The site on UPF0102 protein SAMN05660206_108129, a bacterial protein, poses a problem of mixed chemistry. A helix lies beside a strand, and together they present aromatic and small aliphatic side chains among amides and charges of both signs. A binder has to cover the nonpolar surface while compensating the polar groups for the water they lose.

Target sequence: MATHLQLGQFGEQEAKRYLEAQAYQILATNWRYKHWEVDIIAKDADILVFVEVKIRTSTAFGEPFSFVDERKQRNLIKAAEAYLRINGHEGDIRFDIVSIHVQNNKEANVQLIKDAFWSN

Starting design, an 84-residue minibinder: ELPGYDNAVVLEYRERGGVRARVYEAINRRTGRLDYVLEVSQPGIPPKILYQIDVQRKTPENKRKALEFLLERAEWFIDLRLAQ

Computed backbone of the complex, before any changes:
């Protein structure tokens, strides 16, 4: 019988499991505070990491699969600042992207881009 | 022969109905670090990498978790392809 998994829920769960297999410690998923959102917040050893999960199916052309536009980058940086103000982390932070491409027959292709962009 | 990697060694192999999955241990050419890599293939379709895992600390437990994750995805890939 077919599962009830939706693509978005599958992709977010797959990203979490994938990061755990990378030995990340997951601190939060779907973190929301006021208008700020972060898909996954984790630690990679002592580095606090804010992760954007991109889920794509077939047919989208033009943009690199791992691309996050400047507006989304700025929003994620501001969300990270809000998280830090609330929780107080001492040490390095990093922004990662998990790109999940679900192909025509529903197979997943997953890529982690560590340190994908910087705050300018 | 694993694109982007050196010294690839197959750790695990699965095959059913011509659909193949290989789990490698290999040196990532860009980072110089050891990765665990899942590559899949079938006749008429070029091999492709589905997952690359680089655990920060290469403990036996972290290796086991990485391989378990990759083997689960290998079986899932084969099952999906054979169901078509």
């Amino acid at each position: 019988m077919a599962t009830h998994l939706q693509l978005g829920q599958f992709g977010e769960q797959e990203a979490k499991r994938y990061l755990e297999a990378q030995a990340y410690q997951i601190l939060a998923t779907n973190w929301r505070y006021k208008h700020w959102e972060v898909d996954i917040i984790a630690k990679d050893a002592d580095i606090l990491v804010f992760v954007e999960v991109k889920i794509r199916t077939s047919t989208a052309f033009g943009e690199p699969f791992s691309f996050v536009d400047e507006r989304k980058q700025r929003n994620l940086i501001k969300a990270a600042e809000a998280y830090l103000r609330i929780n107080g982390h001492e040490g390095d932070i990093r922004f990662d992207i998990v790109s999940i491409h679900v192909q025509n027959n529903k197979e997943a292709n997953v890529q982690l881009i560590k340190d994908a962009f910087w705050s300018n | 022969e694993l694109p982007g990697y050196d010294n690839a060694v197959v750790l695990e192999y699965r095959e059913r109905g011509g659909v193949r999955a290989r789990v490698y241990e290999a040196i990532n050419r860009r980072t110089g670090r050891l990765d665990y890599v899942l590559e899949v293939s079938q006749p008429g379709i070029p091999p492709k990498i589905l997952y690359q895992i680089d655990v920060q600390r290469k403990t036996p437990e972290n290796k086991r978790k990485a391989l378990e994750f990759l083997l689960e995805r290998a079986e899932w890939f084969i099952d999906l392809r054979l169901a078509q």

All structures and changes in binding described here are computed, and none is measured experimentally.

In the starting model, the binder meets the target with its fourth strand and first helix. On the strand, binder Leu50 pairs backbone to backbone with target Val110, while binder Tyr51 through Asp54 reach the target helix. On the binder's helix, Phe69 and Arg73 face that same target helix, and binder Leu80 and Arg81 meet target Lys106 and Glu107, respectively. Each step mutates the best design so far and is compared with it.

## Step 1: Y51R

Y51R ranks worse than the starting design and is set aside. Binder Tyr51, on the fourth strand, hydrogen-bonds to target Glu14 and rests against target Tyr18 and Val110. Arginine could in principle pair with the glutamate, but the variant has no reliable placement on the target. A likely reason is that a flexible, charged chain cannot replace the ring on this nonpolar patch.

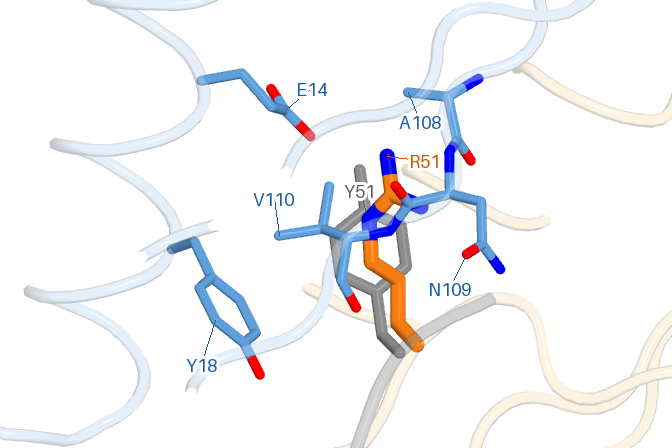
Y51R overlaid on the earlier design's pose, with the old side chain in gray, the new one in orange and target residues, including Glu14, Tyr18 and Val110, in blue. Only one of the repeated predictions is pictured each time, with dashes for its possible hydrogen bonds; the text goes by what most predictions agree on, which may be fewer bonds.

## Step 2: F69Y

F69Y is predicted to diminish binding, so the starting design stays. Phe69, on the binder's helix, lies against target Arg17, Tyr18 and Ala21. Tyrosine adds only a hydroxyl, yet the modelled complex becomes uncertain. The ring may occupy a snug, nonpolar spot where a hydroxyl finds neither room nor a partner.

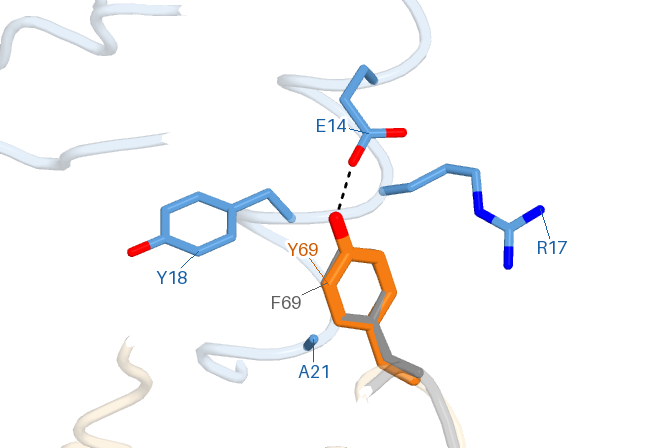
F69Y with target Glu14, Arg17, Tyr18 and Ala21.

## Step 3: E1Q/N62H

E1Q/N62H comes out ahead in the prediction and becomes the best design so far. Binder position 1 makes no lasting contact with the target as either residue. On the binder's helix, Asn62 only grazes target Ala23, whereas His62 settles against it. The larger ring plausibly covers the alanine's methyl group better, although the two mutations are not tested separately.

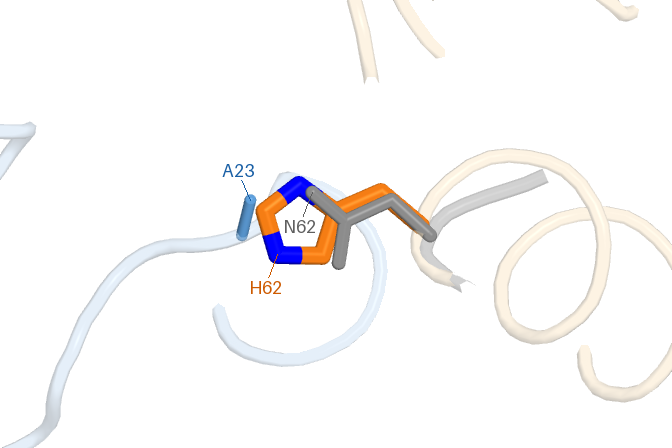
N62H beside target Ala23.

## Step 4: Q84I

Q84I leaves the ranking essentially unchanged and is not kept. Gln84, at the binder's C-terminus, brushes target Lys106, and Ile84 holds no consistent contact. This end of the chain seems too peripheral for the exchange of an amide for a hydrocarbon to matter.

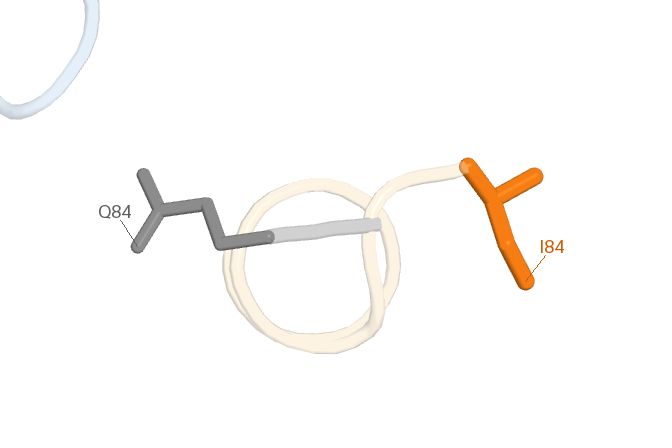
Q84I, with the old binder overlaid on the new pose and no target residue near enough to draw.

## Step 5: K48E/H62Q

K48E/H62Q is computed to be favorable, and both mutations are carried forward. Lys48, on the binder's strand, has a hydrogen bond to target Gln103 and a salt bridge to target Glu107, while Glu48 only skims target Lys106 and Glu107. Binder Gln62 lies against target Ala23 as the histidine does, so that contact needs no ring.

Elsewhere, binder Arg81 comes to rest on target Lys106. Binder Gln52 and Asp54 lose their backbone hydrogen bonds to target Gln22, and binder Ile53 leaves target Ala21. These changes are mostly losses and do not explain the gain.

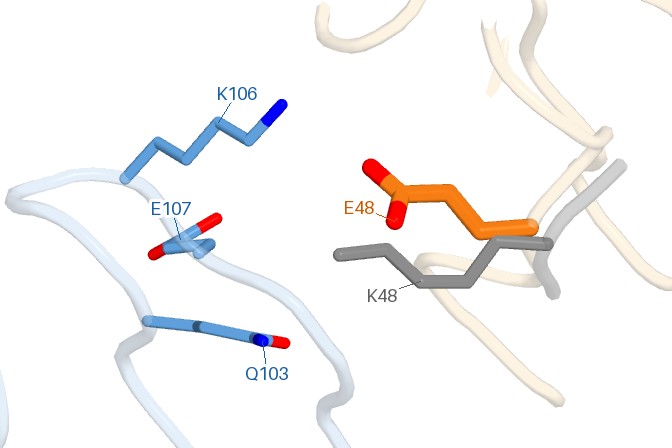
K48E with target Gln103, Lys106 and Glu107.

## Step 6: W76Y/R81E

W76Y/R81E scores below the best design so far and is dropped. Both positions are on the binder's helix. Trp76 lightly touches target Arg17, and Tyr76 has no persistent partner. Binder Arg81 lies against the like-charged target Lys106; Glu81 turns that contact into a salt bridge, and binder Leu80 also gains contact with the lysine. The new contacts look attractive and do not account for the result. The cost could lie in the smaller ring at 76 or in an acid near target Glu107.

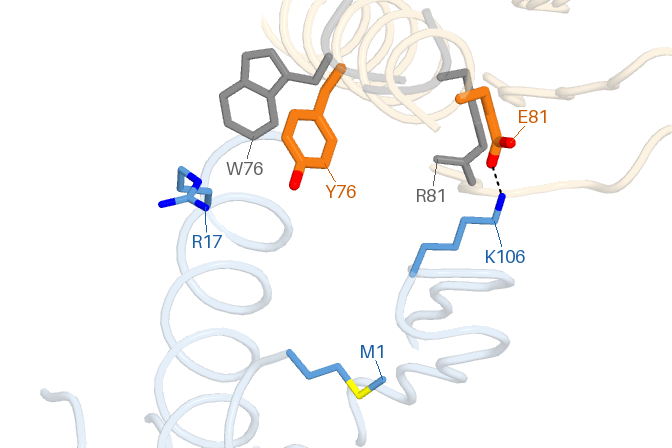
R81E and W76Y with target Met1, Arg17 and Lys106.

## Step 7: E48R/R81K

E48R/R81K ranks about level with the best design so far, which stays in place. Binder Glu48 has only marginal contacts and binder Arg81 sits by target Lys106, whereas Arg48 and Lys81 each form a salt bridge with target Glu107. The added pairing brings no predicted benefit, perhaps because surface charges give up about as much in hydration as they gain from each other.

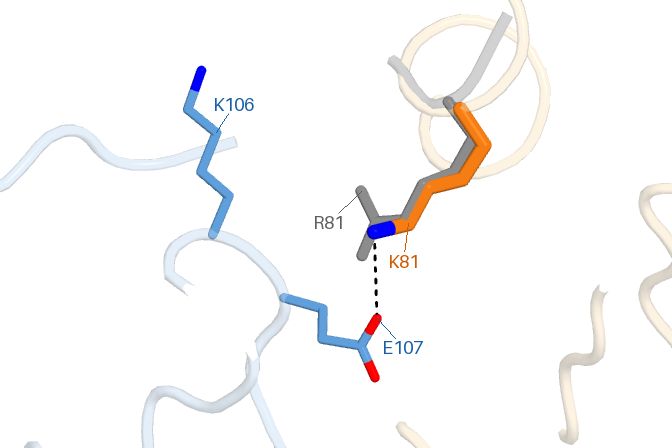
R81K with target Lys106 and Glu107.

## Step 8: Y51L/D54H

Y51L/D54H comes out far behind in the prediction and is discarded. On the binder's strand, Tyr51 links target Glu14 with the Tyr18 and Val110 patch, and binder Asp54 now has a salt bridge to target Lys114. The variant cannot be placed with confidence. Leucine lacks both the ring and the hydroxyl, and histidine lacks the negative charge, so either mutation or both could be responsible.

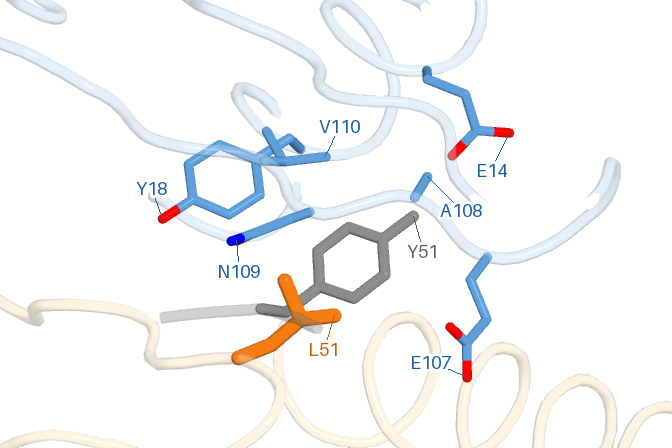
Y51L with target Glu14, Tyr18 and Glu107 through Val110.

## Step 9: F77A

F77A is predicted to boost binding and is kept. Phe77, on the binder's helix, has no stable contact with the target, and Ala77 just reaches target Glu107. The larger changes are elsewhere: binder Glu48 gains a hydrogen bond to target Gln103, binder Asp54 regains its backbone hydrogen bond to target Gln22, and binder Leu80 leans on target Glu107. Binder Arg81 no longer rests on target Lys106. The effect appears indirect, as if removing a bulky ring lets the helix and strand seat more comfortably.

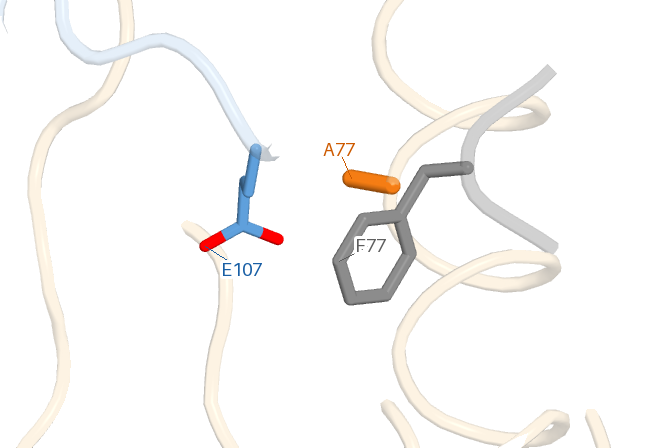
F77A beside target Glu107.

## Step 10: Q52L/I53Y

Q52L/I53Y ranks far worse, and neither mutation is retained. Gln52, on the binder's strand, hydrogen-bonds through its backbone to target Tyr18 and through its side chain to the backbone of target Val110. Binder Ile53 nestles against target Tyr18 and Gln22. No dependable arrangement emerges for the variant. Leucine cannot make the side-chain hydrogen bond, and tyrosine may be too large for the space beside the target helix, but their shares cannot be separated.

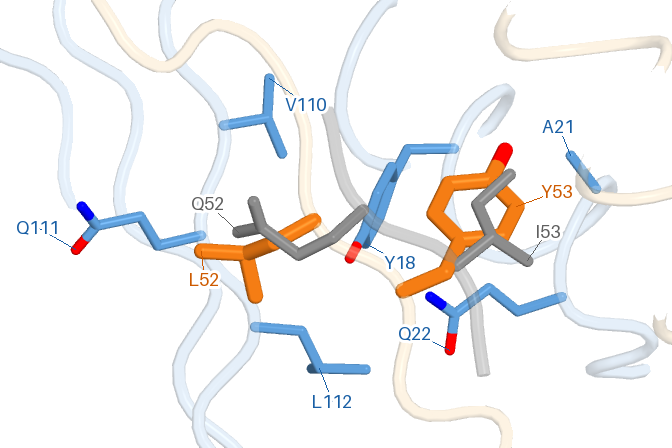
Q52L and I53Y with target Tyr18, Ala21, Gln22 and Val110 through Leu112.

## Step 11: Q52E

Q52E is computed to be roughly neutral and is not adopted. Binder Glu52 keeps the backbone hydrogen bond to target Tyr18 but loses the side-chain bond to the backbone of target Val110. Binder Lys58 also comes close to the like-charged target Lys114. The glutamine's side-chain bond therefore seems dispensable, at least with a polar replacement of similar shape, and its loss alone is unlikely to explain step 10.

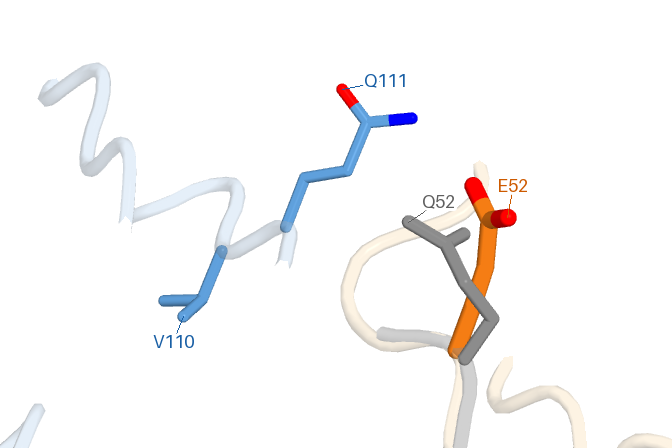
Q52E with target Val110 and Gln111.

## Step 12: R73Q

R73Q is predicted to diminish binding sharply, so the arginine stays. From the binder's helix, Arg73 forms a salt bridge with target Glu14, despite the nearby positive charge of target Arg17. With the shorter, neutral glutamine, the binder finds no well-defined position. This single mutation suggests that the pairing with Glu14 is worth much more than any relief from repulsion.

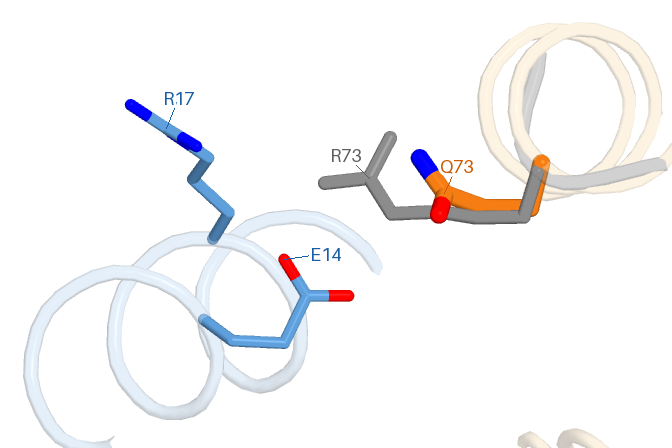
R73Q overlaid on the earlier design's pose, with target Glu14 and Arg17.

## Step 13: L50D/Y51F

L50D/Y51F scores far below the best design so far and is left behind. Binder Leu50 makes the backbone pairing with target Val110 and lays its side chain against target Glu107. The variant's docking is too uncertain for new contacts to be read. Aspartate would bring a negative charge near that glutamate, while phenylalanine removes the hydroxyl through which binder Tyr51 bonds to target Glu14. Both are plausible costs, so this step does not establish that the hydroxyl itself is required.

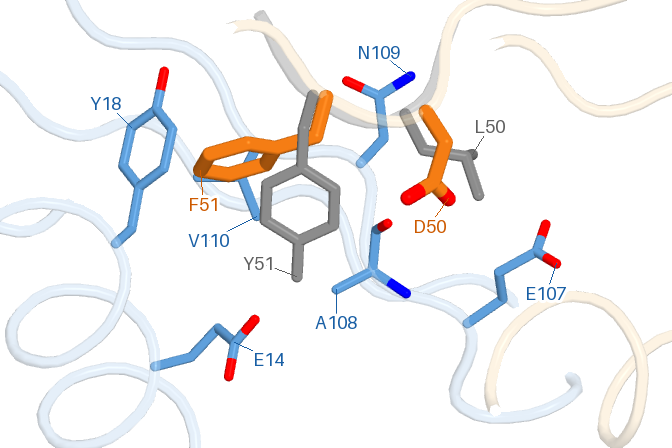
Y51F and L50D overlaid on the earlier design's pose, with target Glu14, Tyr18 and Glu107 through Val110.

## Step 14: L50K

L50K ranks better and becomes the best design so far. Binder Lys50 preserves the leucine's backbone pairing with target Val110 and its packing against target Glu107. It adds a salt bridge to that glutamate, hydrogen bonds to target Gln103 and Asn109, and packing against Asn109. Lysine probably suits this spot because its methylene chain stands in for leucine while its charged tip reaches the polar groups on the target's strands.

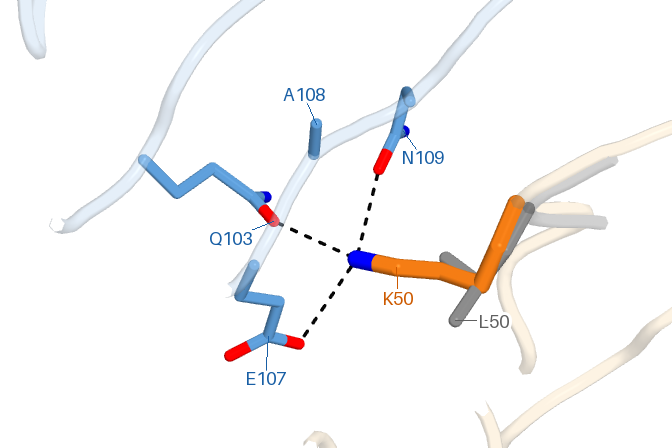
L50K with target Gln103, Glu107, Ala108 and Asn109.

## Step 15: F69K/W76Y

F69K/W76Y is computed to be strongly unfavorable and is not carried forward. On the binder's helix, Phe69 covers target Arg17, Tyr18 and Ala21, and binder Trp76 by now rests on target Lys106. The variant yields no trustworthy complex. Lysine at 69 would put a positive charge on a largely nonpolar patch beside an arginine, which fits the dislike of polarity inferred in step 2. W76Y may contribute too, since it also appears in step 6, but it is never tested alone.

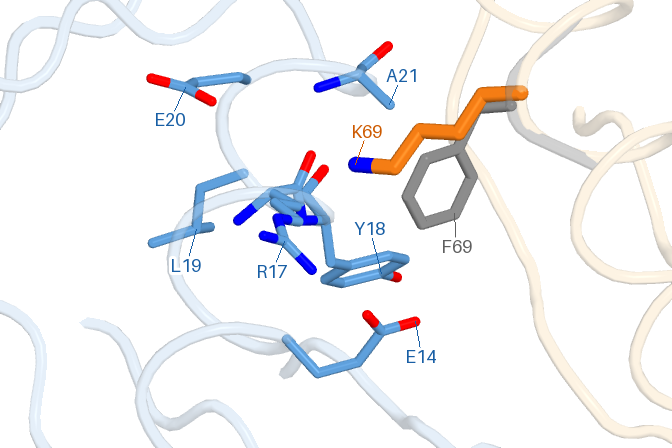
F69K overlaid on the earlier design's pose, with target Glu14 and Arg17 through Ala21.

## Step 16: E48P/I49Y

E48P/I49Y falls far behind in the prediction and is rejected. On the binder's strand, Glu48 sits near the like-charged target Glu107, and Pro48 has no regular contact. Binder Ile49 only grazes target Asn109, whereas Tyr49 lies against target Glu107 and Ala108. Meanwhile binder Lys50 loses its hydrogen bond to target Gln103, along with its packing and salt bridge with target Glu107. Proline may distort the strand, or the tyrosine may crowd the lysine away from its partners.

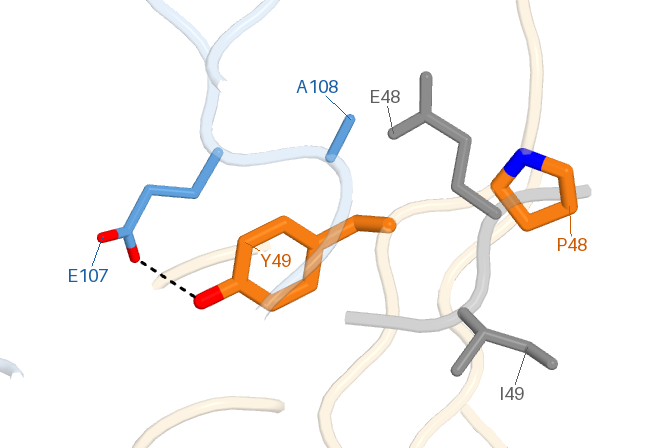
I49Y and E48P, with the old binder overlaid on the new pose, beside target Glu107 and Ala108.

## The design and its interface

The best design overall is the one from step 14, which carries E1Q/K48E/L50K/N62Q/F77A relative to the start. It ranks far better than the starting design, and its interface is predicted with confidence.

Final sequence: QLPGYDNAVVLEYRERGGVRARVYEAINRRTGRLDYVLEVSQPGIPPEIKYQIDVQRKTPEQKRKALEFLLERAEWAIDLRLAQ

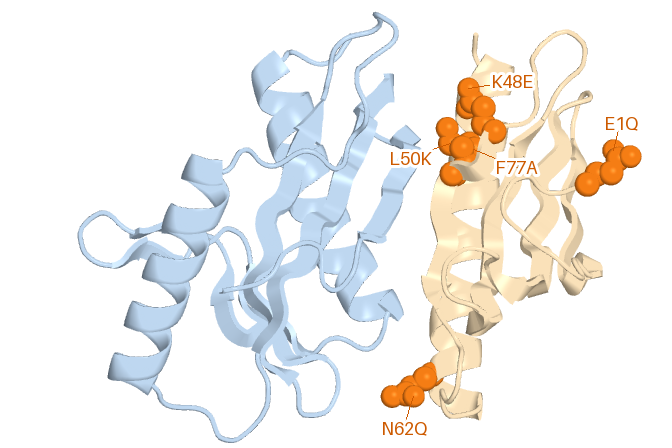
The whole final complex, with the target in pale blue, the binder in pale orange and the side chains that differ from the start as orange spheres.

The predictions favor a binder that pairs a strand with the backbone of target Val110 and covers the neighboring target helix with aromatic rings. Three binder residues appear to carry the interface: tyrosine at 51 against target Glu14, Tyr18 and Val110; phenylalanine at 69 against target Arg17, Tyr18 and Ala21; and arginine at 73 paired with target Glu14. Binder position 50 does best with lysine, long and positive enough to engage target Gln103, Glu107 and Asn109, and binder position 77 does better with alanine than with a bulky ring. Support for binder Ile53, Asp54, Gln62 and Trp76 is less direct, because those positions change only in pairs.

The predictions disfavor arginine in place of the ring at binder position 51, added polarity at 69 and loss of the charge at 73. Paired mutations also caution against an acid at 50, a large ring at 53, and proline at 48 together with tyrosine at 49. Extra salt bridges from binder positions 48 and 81 bring no computed gain in the combinations tried, so the predictions favor preserving the aromatic contacts and the charges at 50 and 73 over adding charge pairs around the rim.